# Fitting an antibody to a mixed surface on ACP phosphodiesterase

How can an antibody cover exposed hydrocarbon when charged side chains and bare backbone lie right beside it? Burying the first is favorable, but burying the others costs energy unless they find new partners. That was the problem posed by the helices and loops of this site on ACP phosphodiesterase from Pseudomonadota.

The target: MNYLAHIYLARHSDDAMVGALLGDFVKVNAQAIYPPEVVQEIQLHRYIDSYTDSHPIVRSAVQLFGEGRRRYAGIVLDVFYDHLLSRRWAQYSSGPKAELIQRFYQAVAQYEPLLPERLRAMLPHMVAQDWLGSYEELASVELAVQRISQRLSRNGHLMREGLLDVRAHYDTLAAGFDQFFPQLIRFAEQKRSSMRLLPLIAEASE

The starting antibody Fv: VH: QVQLVQSGAEVKKPGSSVKVSCKASGGSFIRYDIHWVRQAPGQGLEWIGRILALFGRTNYNQKFKGRATITADKSTSTAYMELSSLRSEDTAVYYCARGGHNPTYLLLYWGQGTLVTVSS VL: QIQLTQSPSSLSASVGDRVTITCSASSSVYYIYWYQQKPGKAPKAWIYYTDELESGVPSRFSGSGSGTDYTLTISSLQPEDFATYYCQQHYLNQFTFGGGTKVEIK

Here is the predicted structure of the unmutated complex.
Amino acid sequence: MNYLAHIYLARHSDDAMVGALLGDFVKVNAQAIYPPEVVQEIQLHRYIDSYTDSHPIVRSAVQLFGEGRRRYAGIVLDVFYDHLLSRRWAQYSSGPKAELIQRFYQAVAQYEPLLPERLRAMLPHMVAQDWLGSYEELASVELAVQRISQRLSRNGHLMREGLLDVRAHYDTLAAGFDQFFPQLIRFAEQKRSSMRLLPLIAEASE
Amino acid sequence: QVQLVQSGAEVKKPGSSVKVSCKASGGSFIRYDIHWVRQAPGQGLEWIGRILALFGRTNYNQKFKGRATITADKSTSTAYMELSSLRSEDTAVYYCARGGHNPTYLLLYWGQGTLVTVSS
Amino acid sequence: QIQLTQSPSSLSASVGDRVTITCSASSSVYYIYWYQQKPGKAPKAWIYYTDELESGVPSRFSGSGSGTDYTLTISSLQPEDFATYYCQQHYLNQFTFGGGTKVEIK
């Protein structure tokens, strides 16, 4: 899943939303740096991505991409699912999307001194250009994929060409999302309740 | 073991202020929220607010915003709750509590409580 | 702000009875947390994530529910279960307690 979907799944708490973003950037020692709620959501981010990547609907969606482009389909689909969530926002939330996004921007700004360098460098651009608020338009998905593809050493054009597969199969992918995303919401809620968070201080002291 | 030890009982006049302390030991202080909860005689639990000492970040129950001030001293691992413009209905036992590490929203550790009596 | 309404406000029951306490939210919540409080004591964490028992809580206690409607059940009431029970939720930096249910043993 991409940024908006992860933040949405953590919308019950500002700290949880920060942890949901940090899951792509923090690998180790999170419990020595961040409050327990942030640490829990960093871990849940990984379970959400693993659940998504292994889900039959998502695997079937990957197969709709041209064979030479399937290696990049997961990245393209993650961005595309943020677009679908944006267009269906009222179905999944009673509050405005803009309010959630502003809560998130304020929450992550508070953590700025503790953010990994790559995220600290990216965040001013994300906020200034309102990446999370822009996904309602398919053209914004195309711009996001273009930015991501520029970081590839080779085959960036194959990732961008995956947008052709998205356009050709838009309705099929959207129907899959409508079945998949409620299942992901339930998984995230159940997983959060069952997860064990390691004691931050006892382990750090040893 | 995490322990929260509060300051002693207080008797106050209407219109004055009270400041209750909560000293934490046996665990991390700055990375956990310290909550304040009160209970009037014969009444239920009422959440006042919380502080995360890491940032000095506070959240308040709207009912108490403007009257309650929650602070923390990292060097002494102590949180404070000050309630101003006291009224007789502010007579209560005031508790501090800390969340667990899993789950974080469960108020797992509680102080012994501080009775604040507001009377003329 | 989400309000929690507990019902009943008090009850009397005999040792061995099945007791059910309800907690109703003004809008959907993610989880309900439960506390037990005995007279003159601080509350104790009892049930978390709606249905998970805290360490040391007897298996005769259970929690259930979803959306707006939640319950705490004692399958066979014991003398030590005399207490007041509170539900609690968290949403958007706000914590809310229910009004409490006092359980008295006949």

Every structure and binding change here was predicted by a computational model, and none was observed. Numbering runs sequentially along each chain, and antibody residues are marked heavy or light.

## The heavy-chain loops and the rim

We begin with heavy F55Y in CDR-H2, where the phenylalanine rested against target Q110, Y111 and L114. Computed binding went down sharply, and no reliable pose emerged. Tyrosine adds only a hydroxyl, so this largely hydrophobic patch probably lacked either room or a partner for it.

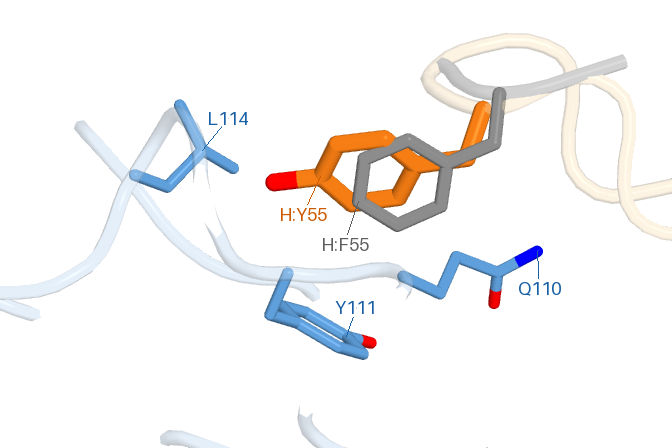
Heavy F55Y on the earlier pose, with the old side chain gray, the new one orange, and target Q110, Y111 and L114 blue. These views use one predicted model apiece and draw its polar contacts as dashes; the text follows the consensus of the predictions, so the two can differ.

The second candidate combined heavy R31Y/Y32L with light H90L. In CDR-H1, the arginine hydrogen-bonded to the backbone of target A32 and I33, and the tyrosine lay against P36. The CDR-L3 histidine grazed target H12 and S13. The calculation strongly disfavored this set. Without a trustworthy pose, no single edit could be blamed.

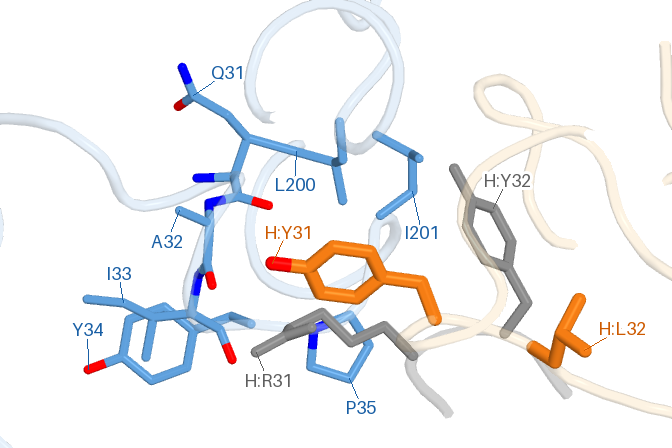
Heavy R31Y/Y32L on the earlier pose, near target Q31 through P35.

Next came heavy I30S with light E52N/L92G. Only the CDR-L3 leucine had held a steady contact, a backbone-to-backbone hydrogen bond with target H12. This was a better predicted binder and became the working design. Heavy S30 hydrogen-bonded to target E206, light N52 brushed target S193, and the H12 bond disappeared. The new CDR-H1 bonds may have outweighed that loss, although the edits were not tested separately.

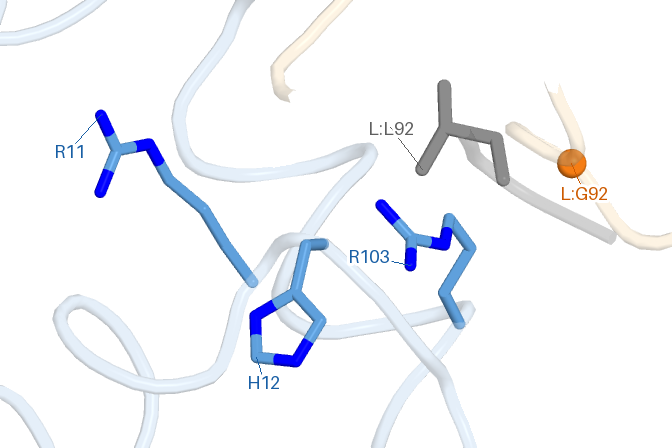
Light L92G beside target R11, H12 and R103.

Heavy R31F replaced an arginine that now only skimmed target Q31 through P36 and E206. It gave a far poorer predicted binder with no dependable pose. A ring unable to donate hydrogen bonds may have suited this exposed backbone badly.

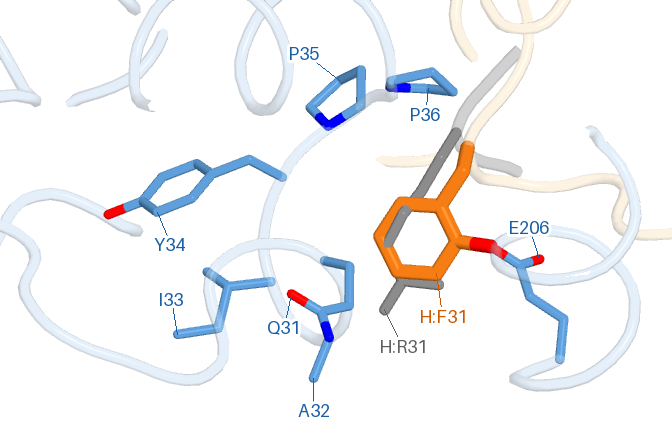
Heavy R31F beside target Q31 through P36 and E206.

## The first loop of each chain

In CDR-L1, light Y30D removed a ring that leaned on target R11 and H12. Computed binding went down. The aspartate formed a salt bridge with R11 and still touched H12, but an exposed ion pair perhaps could not repay the lost aromatic surface.

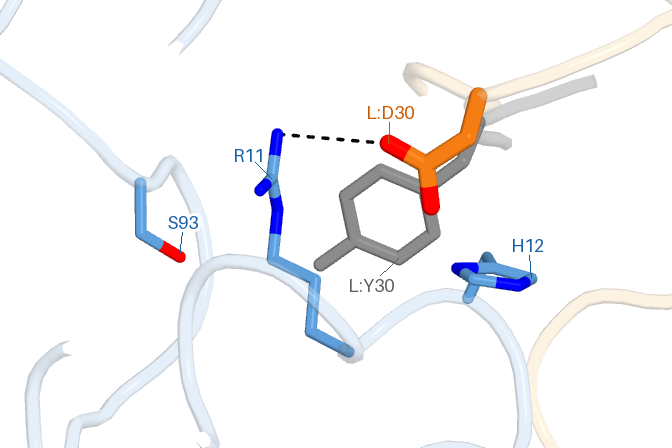
Light Y30D with target R11, H12 and S93.

Heavy S28T/R31Y changed a serine that touched target E203 and hydrogen-bonded to E206, along with the loosely engaged arginine. The calculation favored the pair, and both were carried forward. The pose shifted, with heavy Y31 against target Y34 and heavy T28 lacking a steady partner. Ring packing may have helped, but neither edit could claim sole credit.

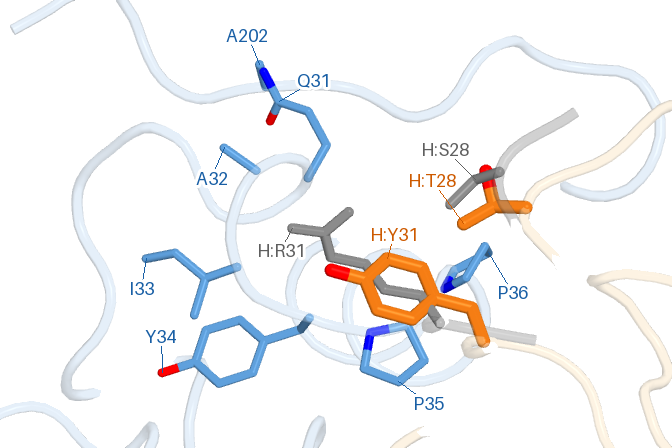
Heavy S28T/R31Y near target Q31 through P36 and A202.

Light Y30D/Y91K replaced the ring on target R11 and H12, plus a CDR-L3 tyrosine that just reached target E99. Computed binding fell steeply, and the antibody could not be placed reliably. Losing light Y30 plausibly contributed, while the lysine's share was unclear.

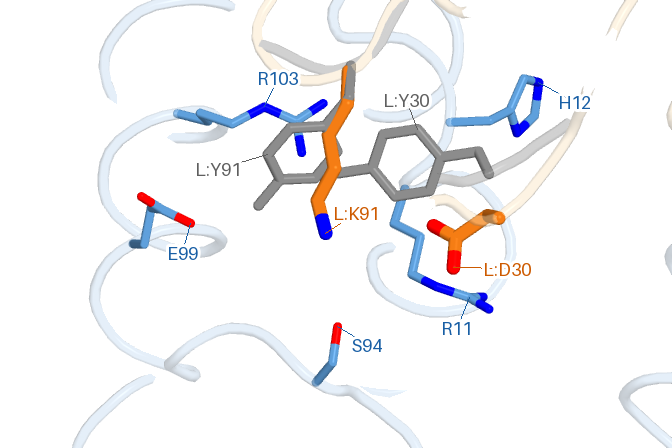
Light Y30D/Y91K on the earlier pose, near target R11, H12, E99 and R103.

What about a neutral amide? Light Y30N altered the same contact with target R11 and H12, and was strongly disfavored by the calculation. The asparagine made no lasting contact, suggesting that the trouble with aspartate had gone beyond its charge to the missing ring.

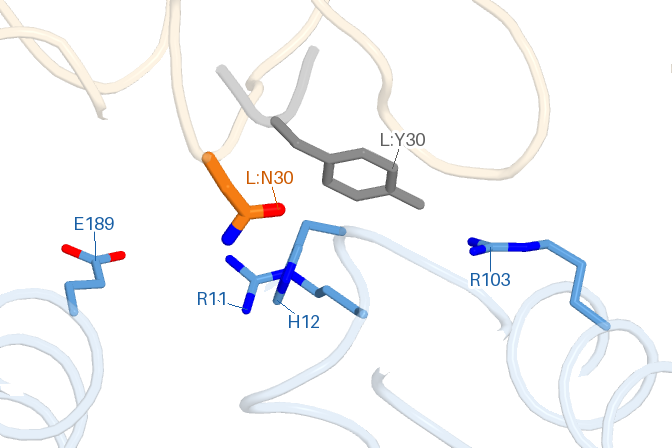
Light Y30N with target R11, H12, R103 and E189.

## CDR-H3 and the surrounding loops

Heavy Y105S shortened a CDR-H3 residue that touched and hydrogen-bonded to target S13. Computed binding went up, and the serine joined the working design. It had no steady contact itself, but the pose shifted: heavy H101 and N102 bonded to the backbone of target L197, and heavy P103 met target P36. Removing bulk probably let the rest of the loop settle.

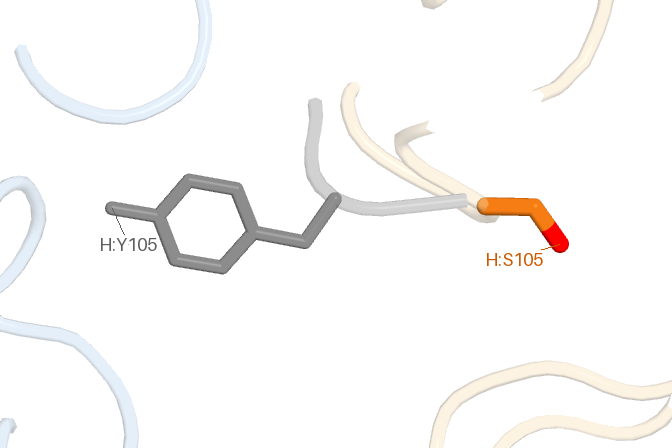
Heavy Y105S, with the old binder laid onto the new pose.

Heavy N59Y enlarged a CDR-H2 residue in faint contact with target Q110. The result was a much poorer predicted binder with an uncertain pose. Crowding was possible, but the contacts offered no explanation.

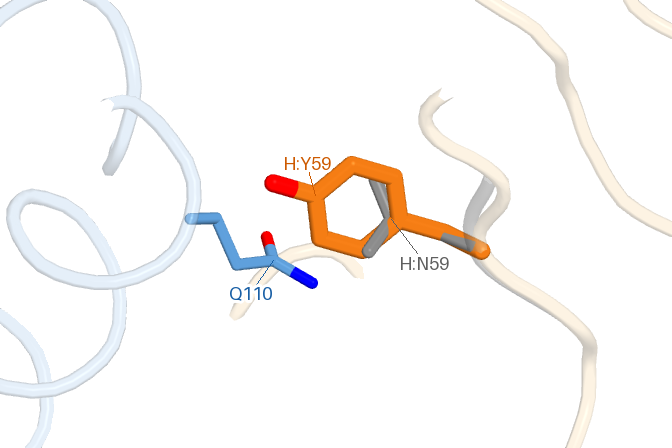
Heavy N59Y on the earlier pose, beside target Q110.

Light Y30R replaced a tyrosine that by now lay against target R11, H12 and E189 and hydrogen-bonded to that glutamate. The calculation strongly disfavored it and gave no reliable pose. Arginine might have paired with E189, but presumably lost the ring's fit and brought positive charge near R11.

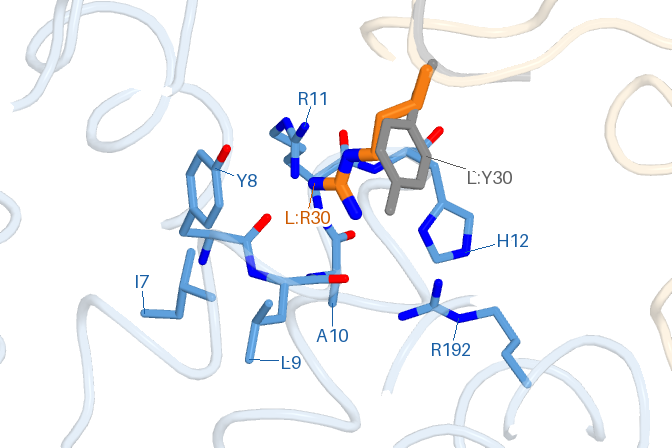
Light Y30R on the earlier pose, near target I7 through H12 and R192.

Another candidate joined heavy G100L/N102H to light H90D. The glycine grazed target P36, the asparagine touched R196 and bonded to the L197 backbone, and the light-chain histidine brushed target H12 and E37. Computed binding dropped greatly. Heavy L100 reached target R196, heavy H102 contacted target Q40, R192 and R196, and light D90 had no steady partner. However, heavy H101 left target P199 and heavy P103 left target P36, so the new contacts may have displaced more useful ones.

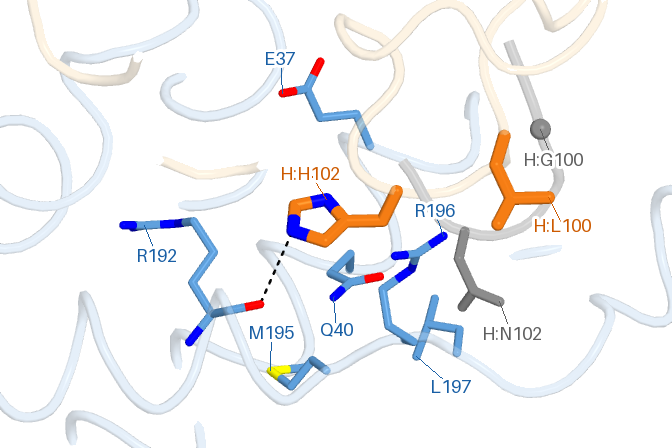
Heavy G100L/N102H among target Q40, R192, R196 and L197.

## Polar contacts across both chains

Heavy R57H came with light Y49Q/G92K. The CDR-H2 arginine formed a salt bridge with target D15 and touched Q110. The CDR-L2 tyrosine bonded to target Q40 and lay along R192 and S193, while the glycine skimmed D14 and R103. This candidate was a far poorer predicted binder and had no convincing pose. Losing the salt bridge or the ring could have explained it, as could the added lysine.

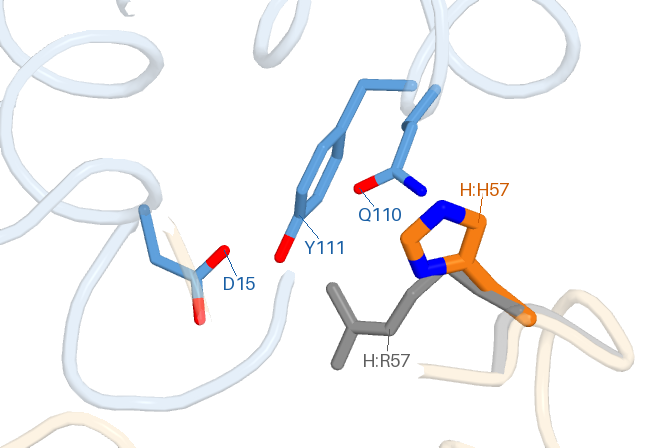
Heavy R57H on the earlier pose, with target D15, Q110 and Y111.

Heavy R57Q with light Y30F/Y49P changed that same arginine and CDR-L2 tyrosine, and removed the hydroxyl bonded to target E189. The calculation disfavored the combination. In a different pose, heavy Q57 met target V127, light F30 met target S94 and G95, and light P49 held no steady contact. The original side chains likely helped set the orientation, though their separate roles were unresolved.

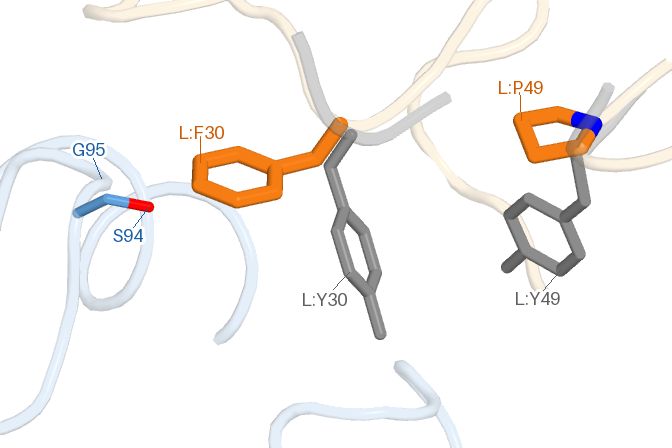
Light Y30F/Y49P near target S94 and G95, with the old binder laid onto the new pose.

Heavy Y31R returned arginine to a position where tyrosine touched target A32 and I33 and bonded to the A32 backbone. Computed binding rose, and the edit was kept. The arginine bonded to the backbone of target A32 and Y34, rested on Y34 and P36, and formed a salt bridge with E203. Its ability to serve both backbone and an acid probably explained the gain.

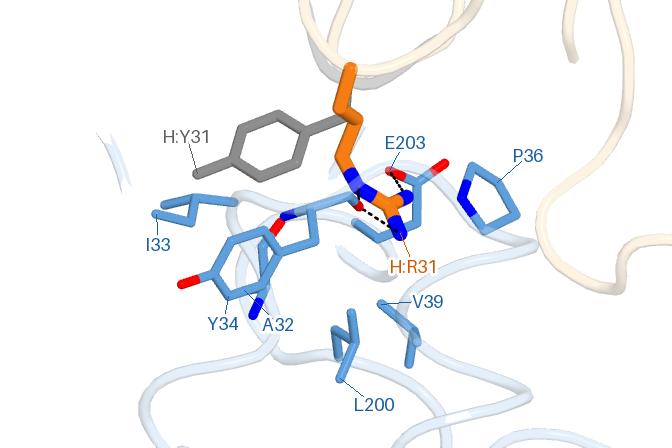
Heavy Y31R with target A32, I33, Y34, P36 and E203.

## The whole interface

That candidate was the best overall, and a far better predicted binder than the start. It carried heavy S28T/I30S/Y105S and light E52N/L92G.

Its sequence: VH: QVQLVQSGAEVKKPGSSVKVSCKASGGTFSRYDIHWVRQAPGQGLEWIGRILALFGRTNYNQKFKGRATITADKSTSTAYMELSSLRSEDTAVYYCARGGHNPTSLLLYWGQGTLVTVSS VL: QIQLTQSPSSLSASVGDRVTITCSASSSVYYIYWYQQKPGKAPKAWIYYTDNLESGVPSRFSGSGSGTDYTLTISSLQPEDFATYYCQQHYGNQFTFGGGTKVEIK

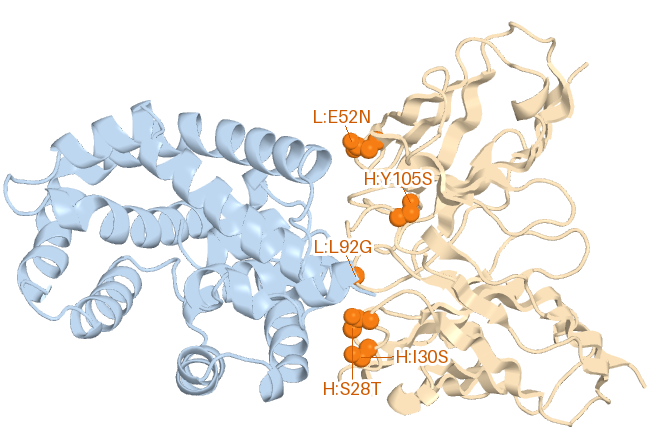
The final complex, with the target pale blue, the binder pale orange, and side chains that differ from the start as orange spheres.

So what did this target want? The predictions favored phenylalanine at heavy 55 against target Y111 and L114, tyrosine at light 30 across target R11, H12 and E189, and arginine at heavy 31 between the target backbone and E203. On evidence from grouped edits only, they also favored keeping heavy R57 for target D15 and light Y49 for target Q40. In CDR-H3 they preferred a small residue at heavy 105, with heavy H101, N102 and P103 lying against the target loop around L197.

The changes to avoid, by these calculations, were a hydroxyl on the heavy 55 ring, phenylalanine at heavy 31, tyrosine at heavy 59, and short or charged residues at light 30, even when one offered a new salt bridge.